User: The target is an archaeal CBS domain-containing protein: MTVADLMRKEVVTTSPETPVNEVATAMRDENVGSAVVVEDNIPAGLVTDRDITVRVAADQLDPAAMPAENIMTEDPVTVDVDTGVFELCSRMCEEGVRRMPVVDDGELAGIITLDDLTVLLTGELRNLAGVIEAESPPY

The starting nanobody, numbered sequentially along its chain, is: QVQLVESGGGLVQPGRSLRLSCAASGYTISSRSSAWYRQAPGKQRELVASIYRETNIRYADSVKGRFTISRDNGKNTVYLQMNSLKPEDTAVYYCNVNSLDYWGQGTQVTVSS

Predicted structure:
């Protein structure tokens, strides 16, 4: 099982020059917590709803006067489509990130999130627990 | 630790020039976003100029043609050249790097006759 099997293939993307209020609108309209900033389909940055709240709204900056490149997390940690799921989990932990753009030869192919991965792994753990319960010895 | 130290502010007459510098330590500014913001008394902080990857340079409309942002990666320093200064440019100018994560303490620019 690789990242390609788990990733969301439809990713909200934006350009470095896009005003932050337009990025926020795209995220709201697509009901996502982040947008990937791309240059020629290569990930350049990541903008999250937390970034907009903490970096823009809390400082009372004007999101219409600021492009995504001014608030994005630059050079985000990415993962290749061929990466195994256990290596992915290890890397999320090591990098301390909740989401990673997925790349195929450096070009954006999808996005993987902690929430999606947790839901998948919890489902697999539930299946295994069901086998244990059915066949569990007294202790 | 990351430190940003702005310098080059002062009191100047209208029409004169100043060059602001922002020296970074504990952080390498190379291709990452760098910016200058300003805040006049009673006003919100506003973006003045930004530079990303040396090719994406932006200015507030009020300063276009008069101000130039640049950086010297060898000195790990961001600059703002301010020409043809006007009284409305009076503000505290703040250096910012890494997409709003790090701010300097600010340098005062006062333009008055």
């Amino acid at each position: 099982m690789t990242v390609a099997d788990l990733m969301r293939k439809e990713v909200v993307t934006t350009s470095p020059e896009t005003p932050v209020n337009e990025v926020a609108t795209a995220m709201r309209d697509e009901n996502v917590g982040s947008a990937v900033v791309v240059e020629d389909n290569i990930p350049a940055g990541l903008v999250t709803d937390r970034d907009i709240t903490v970096r823009v709204a809390a400082d009372q900056l004007d999101p219409a006067a600021m492009p995504a490149e001014n608030i994005m997390t630059e050079d985000p940690v990415t993962v290749d489509v061929d990466t195994g799921v256990f290596e992915l989990c290890s890397r999320m932990c090591e990098e301390g990130v909740r989401r990673m753009p997925v790349v195929d030869d450096g070009e954006l192919a999808g996005i993987i999130t902690l929430d999606d991965l947790t839901v998948l792994l919890t489902g697999e753990l539930r299946n295994l627990a069901g086998v244990i319960e059915a066949e569990s010895p007294p202790y | 630790q990351v430190q940003l130290v702005e310098s080059g502010g002062g009191l100047v007459q209208p029409g004169r020039s100043l060059r602001l510098s922002c020296a970074a330590s504990g952080y390498t500014i190379s291709s990452r976003s760098s910016a200058w913001y300003r805040q006049a008394p009673g006003k919100q902080r506003e973006l003045v100029a930004s530079i990303y990857r040396e090719t994406n340079i932006r200015y507030a409309d009020s300063v276009k043609g008069r101000f130039t942002i640049s950086r010297d990666n060898g000195k790990n320093t961001v600059y703002l050249q301010m020409n043809s200064l006007k009284p409305e440019d009076t503000a505290v100018y703040y250096c910012n790097v890494n997409s709003l994560d790090y701010w300097g303490q600010g340098t005062q620019v006062t333009v008055s006759s």

Reply: All structures and binding effects discussed here are predicted by computation, not measured in a laboratory.

User: The first candidate is Ser33→Leu/Tyr52→Trp/Thr55→Ser. Binder Ser33, in CDR1, hydrogen-bonds to target Asn70 and Glu74. In CDR2, Tyr52 rests against target Pro16, Glu69, Met72 and Glu74, while Thr55 makes no lasting contact. What happens?

Reply: Predicted binding is weaker, so the starting design remains the current lead. No reliable binding geometry emerges to show which change is responsible.

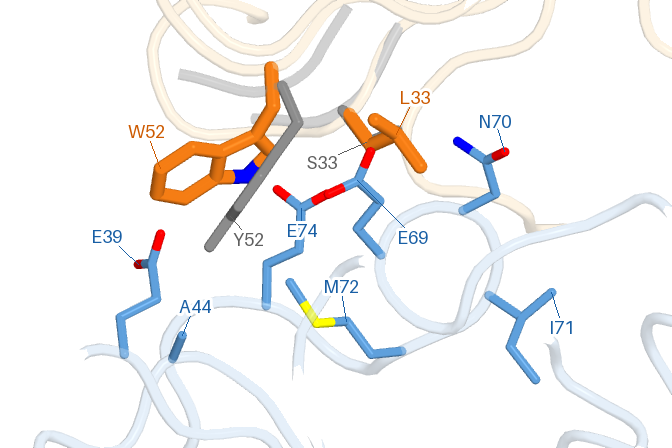
Tyr52→Trp and Ser33→Leu are overlaid near target Glu69, Asn70 and Glu74, with old side chains gray, new ones orange and target residues blue. Throughout, dashed lines are the polar contacts of just the one model drawn; a bond that most other predictions lack is treated as absent in the text.

User: What about Arg32→Asn/Leu100→Gln? Arg32 in CDR1 touches target Glu74, and Leu100 in CDR3 lies against target Arg55, Leu61, Met66 and Ile71.

Reply: The modelled interaction gets stronger, and both changes carry forward. Asn32 still touches Glu74, while Gln100 only grazes Arg55. Binder Gln44 now meets target Gln60, and binder Ser99 gains hydrogen bonds to target Arg55 and the Glu69 backbone. These may outweigh the lost hydrophobic packing, though neither change is tested alone.

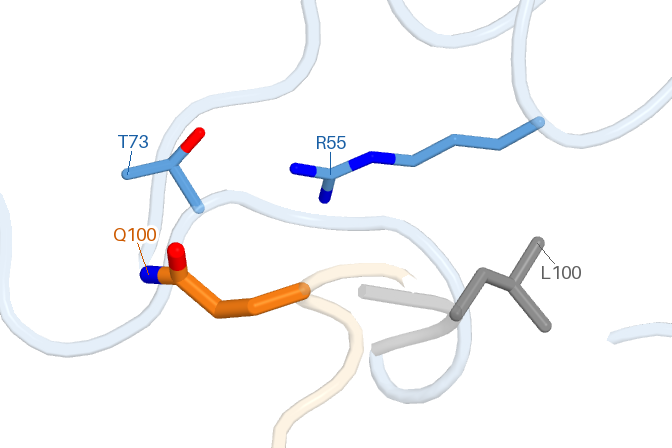
Leu100→Gln is overlaid beside target Arg55 and Thr73.

User: Next is Asn32→Leu/Ser33→Asp/Asn56→Asp. Asn32 touches target Glu74, Ser33 hydrogen-bonds to Glu69, Asn70 and Glu74, and Asn56 in CDR2 bonds to Glu69.

Reply: This brings a large predicted loss, with no dependable pose. The two added carboxylates are probably repelled by the target's glutamates.

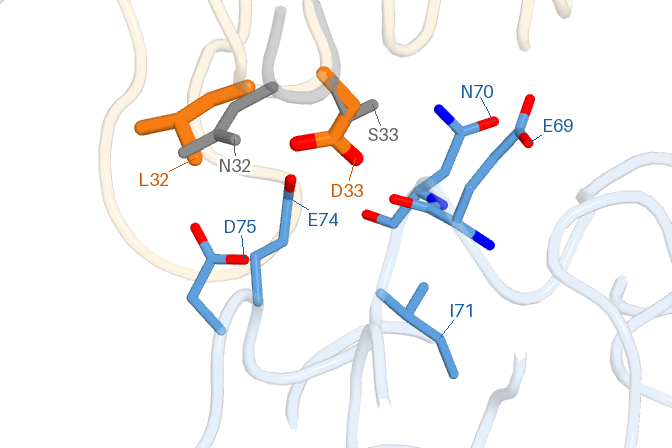
Ser33→Asp and Asn32→Leu are superimposed near target Glu69, Asn70, Glu74 and Asp75.

User: And Ser33→Leu alone, replacing that same hydrogen-bonding serine?

Reply: It is predicted to destabilize the complex greatly, and the binder cannot be placed with confidence. Leucine has no hydroxyl, so the serine's side-chain hydrogen bonds seem to matter in this background.

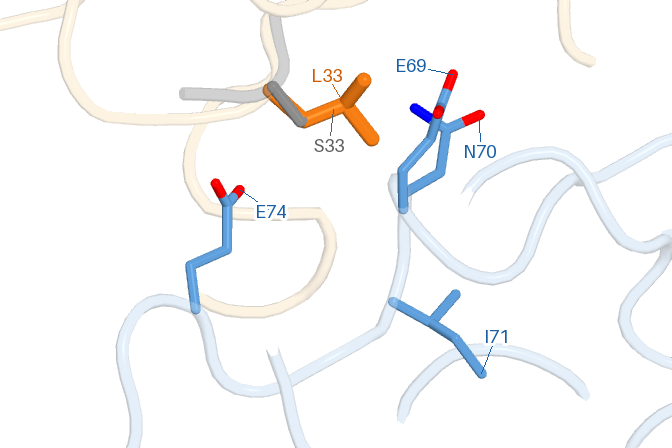
Ser33→Leu is overlaid beside target Glu69, Asn70, Ile71 and Glu74.

User: How does Asn32→Arg/Ser33→Leu/Arg58→Phe fare? Asn32 and Ser33 have the contacts just described. Arg58, in CDR2, touches target Pro67 and hydrogen-bonds to the Glu17 backbone.

Reply: It gives a predicted gain and becomes the current lead. Arg32 forms a salt bridge with target Asp75. Leu33 lies against target Glu69 and Asn70, keeping its backbone bond to Glu74, and Phe58 covers target Ala65 and Pro67, a nonpolar patch suited to a ring. Binder Leu47 reaches Asn70 and binder Asn56 bonds to Glu17, although Ser99 loses its bond to Arg55.

Leucine alone was deleterious at 33, so its companions apparently accommodate it or compensate for it. Their separate shares are unknown.

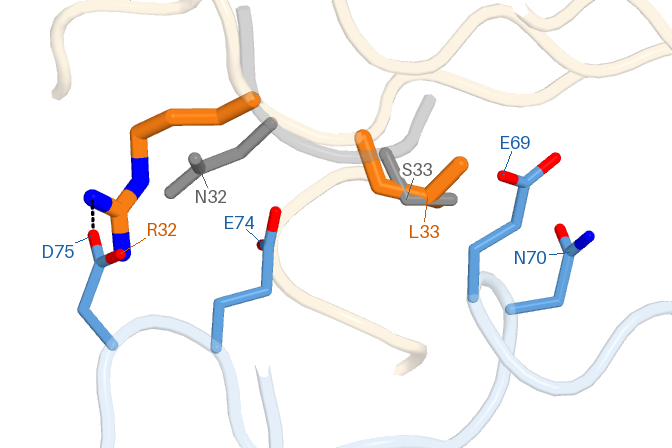
Ser33→Leu and Asn32→Arg appear with target Glu69, Asn70, Glu74 and Asp75.

User: What does Asn98→Gly do? This CDR3 asparagine only brushes target Glu74.

Reply: Predicted binding is stronger, and the glycine is kept. It too hardly contacts Glu74, but its neighbors' contacts shift. Ser99 regains its backbone bond to target Arg55 and packs against Glu74, while losing a bond to Met72. Gln100 now bonds to the backbone of target Asn70. Glycine's small size or flexibility may let the loop settle better.

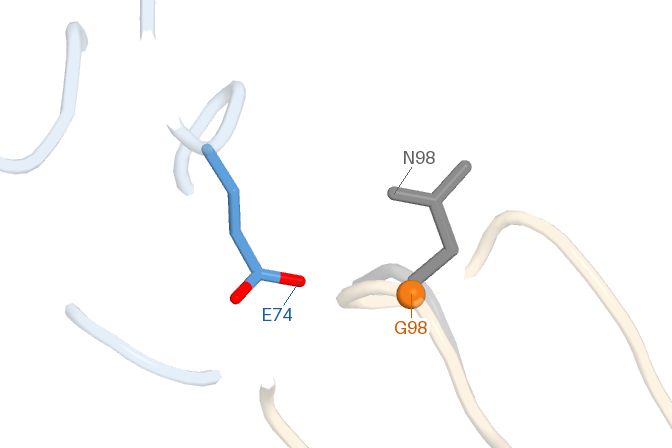
Asn98→Gly is shown next to target Glu74.

User: Consider Leu33→His/Asn56→Arg/Phe58→Val. Leu33 contacts target Glu69, Asn70 and Glu74, Asn56 bonds to Glu69, and Phe58 covers Ala65 and Pro67.

Reply: The modelled interaction gets much weaker, so the current lead stands. His33 adds a hydrogen bond to Asn70 and Arg56 a salt bridge to Glu69, but Val58 scarcely reaches the target, and binder Leu47 loses target Met66 and Asn70. The new polar contacts apparently cannot repay the lost packing.

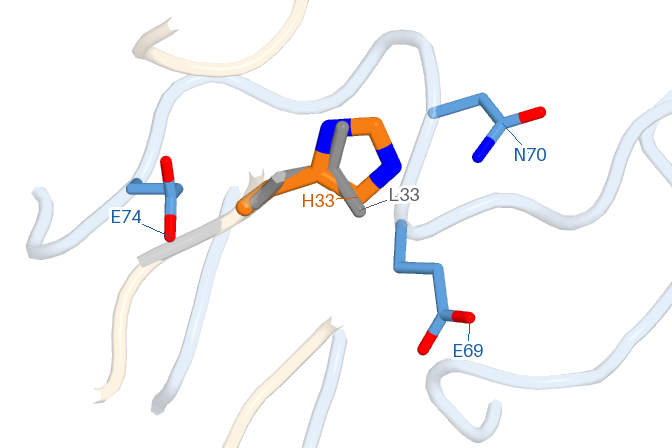
Leu33→His is drawn with target Glu69, Asn70 and Glu74.

User: What about Gly98→Leu, where glycine just skims target Glu74?

Reply: That is predicted to be strongly deleterious, leaving no trustworthy pose. A bulky side chain may crowd the loop, consistent with glycine also outperforming asparagine here.

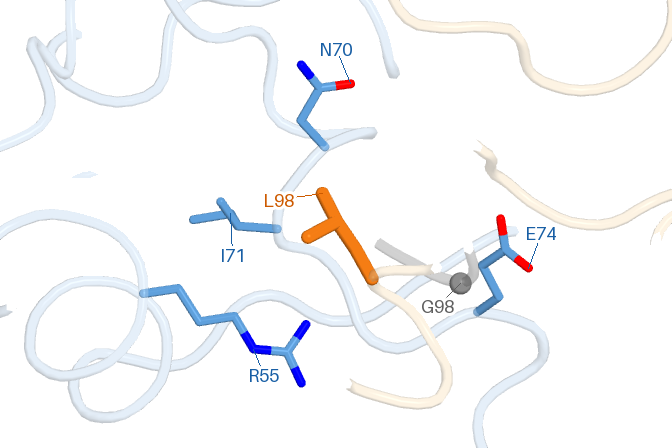
Gly98→Leu appears among target Arg55, Asn70, Ile71 and Glu74.

User: And Ser50→Ala/Asn56→Met? These CDR2 residues hydrogen-bond to target Asn70 and Glu69, respectively.

Reply: Predicted binding is far weaker, and the new contacts are uncertain. Both replacements remove a hydrogen-bonding group, a plausible cause, though their effects cannot be separated.

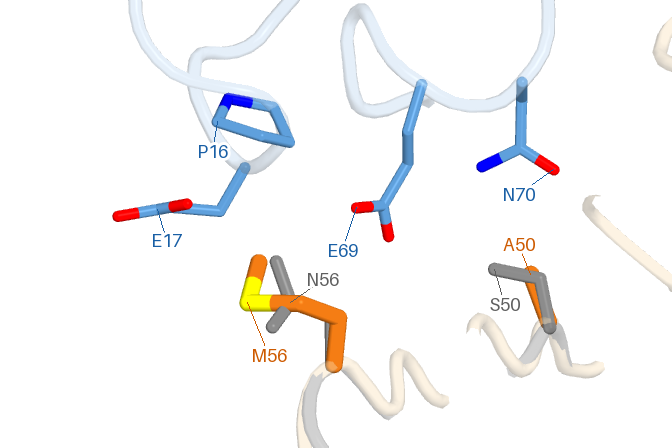
Asn56→Met and Ser50→Ala are overlaid near target Pro16, Glu17, Glu69 and Asn70.

User: Next comes Ser50→Tyr/Tyr52→Ala/Ser99→Lys. Ser50 bonds to target Asn70, and Tyr52 lies on Pro16, Glu69 and Met72. Ser99 touches target Ile71 and bonds to Arg55, Glu69 and Glu74.

Reply: A large predicted loss follows, without a settled pose. Two small hydrogen-bonding residues become bulky while an aromatic contact surface disappears, and any of these could spoil the fit.

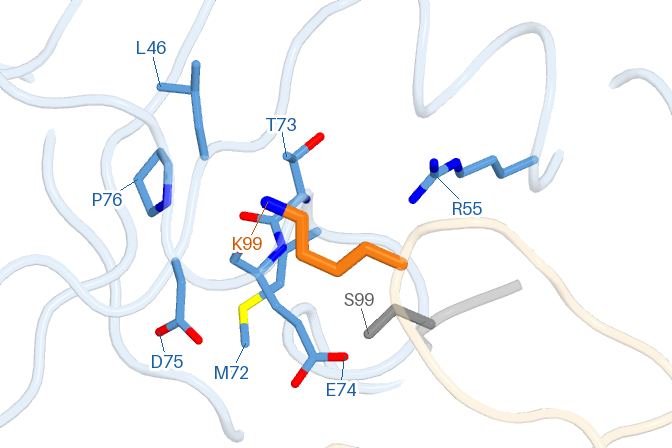
Ser99→Lys is superimposed near target Arg55, Met72, Glu74 and Asp75.

User: What of Leu33→Lys alone? Leucine rests on target Glu69 and Asn70, with a backbone bond to Glu74.

Reply: It is predicted to destabilize the complex substantially. Lysine keeps the Asn70 and Glu74 contacts but loses Glu69 and forms no salt bridge. Binder Arg45, Tyr52 and Asn56 also lose contacts with target Asp59, Pro16 and Glu69, respectively. Nearby acids do not guarantee that a positive charge helps, and here it seems to unsettle the wider interface.

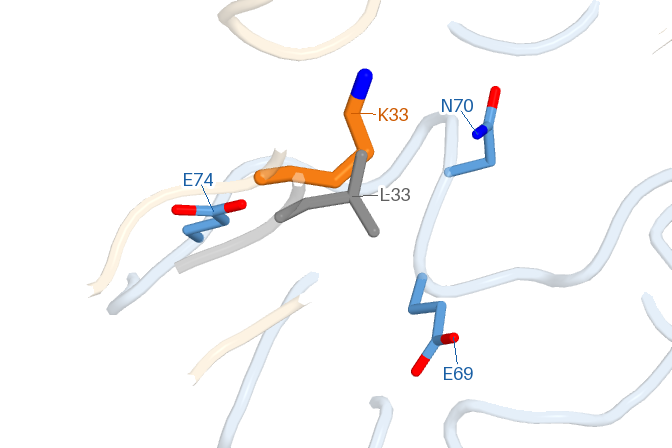
Leu33→Lys is shown beside target Glu69, Asn70 and Glu74.

User: How about Phe58→Arg/Asp101→Gln? Phe58 covers target Ala65 and Pro67, and Asp101 in CDR3 forms a salt bridge with target Arg55.

Reply: The modelled interaction gets far weaker, with no reliable geometry. Losing the ring, the charge pair or both could explain it.

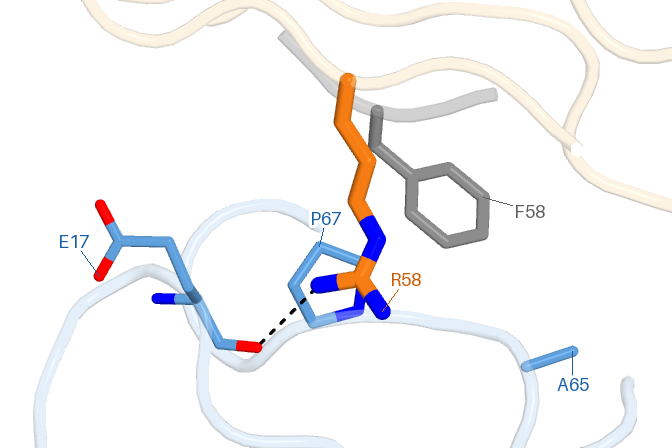
Phe58→Arg is drawn with target Glu17, Ala65 and Pro67.

User: And Ala35→Gln? This CDR1 alanine lightly touches target Asn70.

Reply: The predicted loss is large, and the binder's placement is uncertain. So slight a contact explains little, but there may be no room for a longer side chain.

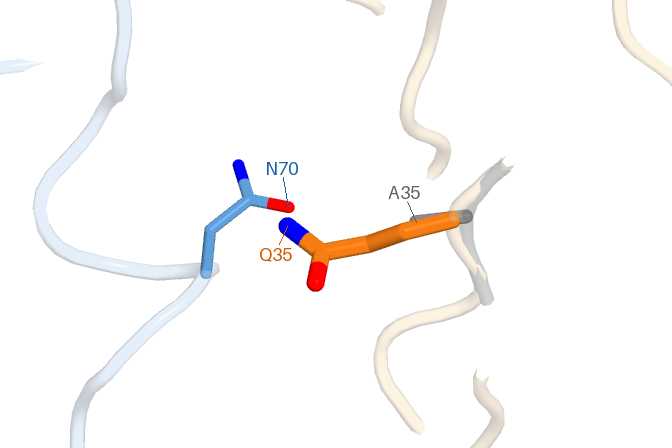
Ala35→Gln is overlaid next to target Asn70.

User: What happens with Arg53→Tyr? This CDR2 arginine makes a salt bridge with target Glu39.

Reply: Predicted binding is much weaker, and no convincing pose emerges. Neutral tyrosine cannot form that bridge, so this single change suggests that the charge pair matters.

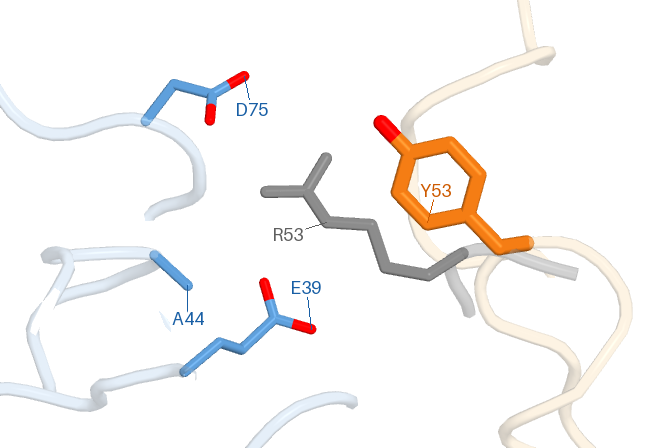
Arg53→Tyr is superimposed near target Glu39, Ala44 and Asp75.

User: Consider Arg32→Ser/Leu33→Thr/Ser99→Asp. Arg32 now only grazes target Glu74 and Asp75. Leu33 contacts Glu69, Asn70 and Glu74, while Ser99 bonds to Arg55, Glu69 and Glu74.

Reply: Together they are predicted to be highly deleterious, leaving the contacts unresolved. Asp99 would put a negative charge beside Glu74, and the shorter CDR1 side chains may also lose packing.

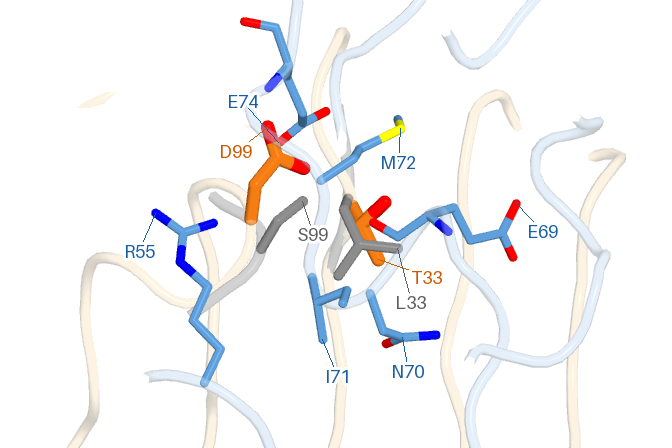
Ser99→Asp and Leu33→Thr are overlaid among target Arg55, Glu69, Asn70 and Glu74.

User: What about Leu33→Lys/Ser50→Asn/Ser99→Ala? Leu33 and Ser99 have those same partners, and Ser50 bonds to target Asn70.

Reply: The modelled interaction weakens sharply, with no clear pose. Lys33 was already costly alone, so the added effect of altering either serine is unknown.

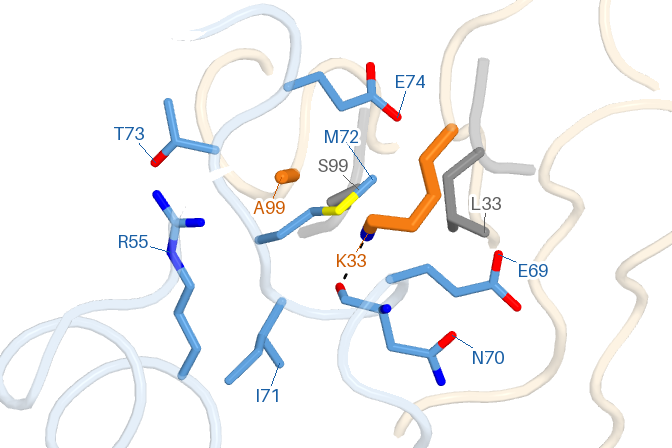
Ser99→Ala and Leu33→Lys appear with target Arg55, Glu69, Asn70 and Glu74.

User: And Phe58→Met/Ser99→Met? Phe58 sits on target Ala65 and Pro67, and Ser99 contacts Arg55, Glu69, Ile71 and Glu74.

Reply: This gives a large predicted loss and no dependable structure. Methionine supplies neither a flat ring nor a small hydroxyl-bearing side chain, so either site could be responsible.

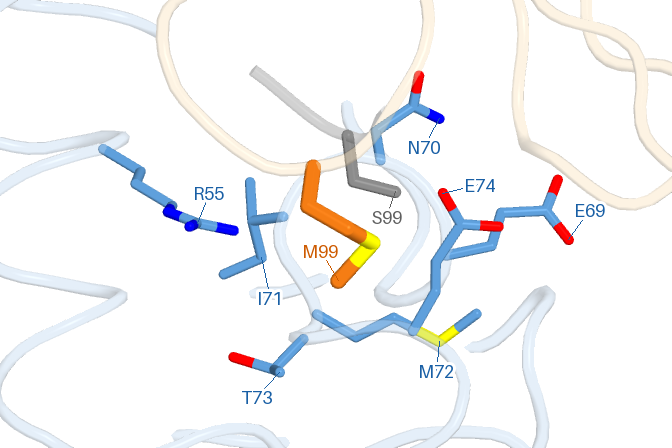
Ser99→Met is overlaid near target Arg55, Glu69, Ile71 and Glu74.

User: Which design comes out best?

Reply: The one carrying Ser33→Leu/Arg58→Phe/Asn98→Gly/Leu100→Gln, with position 32 back to arginine. Its predicted binding is far stronger than the starting design's, and its interface is modelled with confidence.

Its sequence is: QVQLVESGGGLVQPGRSLRLSCAASGYTISSRLSAWYRQAPGKQRELVASIYRETNIFYADSVKGRFTISRDNGKNTVYLQMNSLKPEDTAVYYCNVGSQDYWGQGTQVTVSS

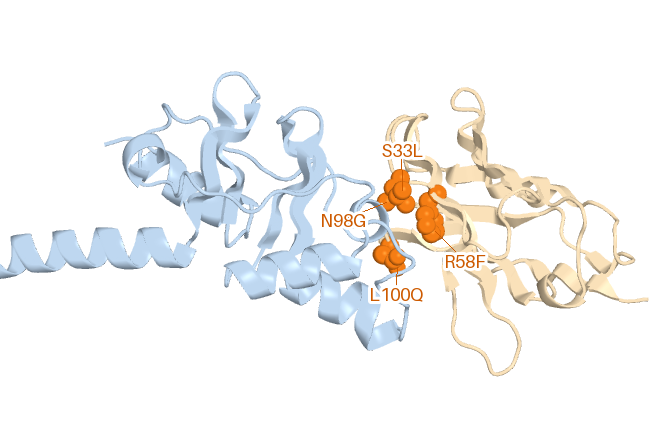
The whole final complex shows the target in pale blue and the binder in pale orange, with side chains that differ from the start as orange spheres.

User: What does this target want from a binder?

Reply: The predictions favor compact hydrogen-bonding residues along the target stretch from Glu69 to Glu74. Binder Ser99 engages Glu69, Glu74 and also Arg55, Ser50 and Gln100 bond to Asn70, and Asn56 bonds to Glu69, though none of these is changed in isolation. Single changes support small residues at binder positions 35 and 98, and arginine at 53 facing target Glu39.

Around these, the models favor nonpolar and aromatic packing: binder Phe58 on target Ala65 and Pro67, Tyr52 on Pro16, Glu69 and Met72, and Leu33 on Glu69 and Asn70, with that leucine favored only alongside Arg32 and Phe58. The binder's framework contributes too, with Tyr37 and Leu47 against target Met66 and Gln44 bonded to Gln60. Binder Arg45 and Asp101 pair with target Asp59 and Arg55.

The predictions argue against bulk at binder positions 35 and 98, lysine at 33 and tyrosine at 53. More tentatively, since the changes come in groups, they disfavor acids facing the target's glutamates, replacing Ser50 or Ser99, and giving up the rings at 52 and 58.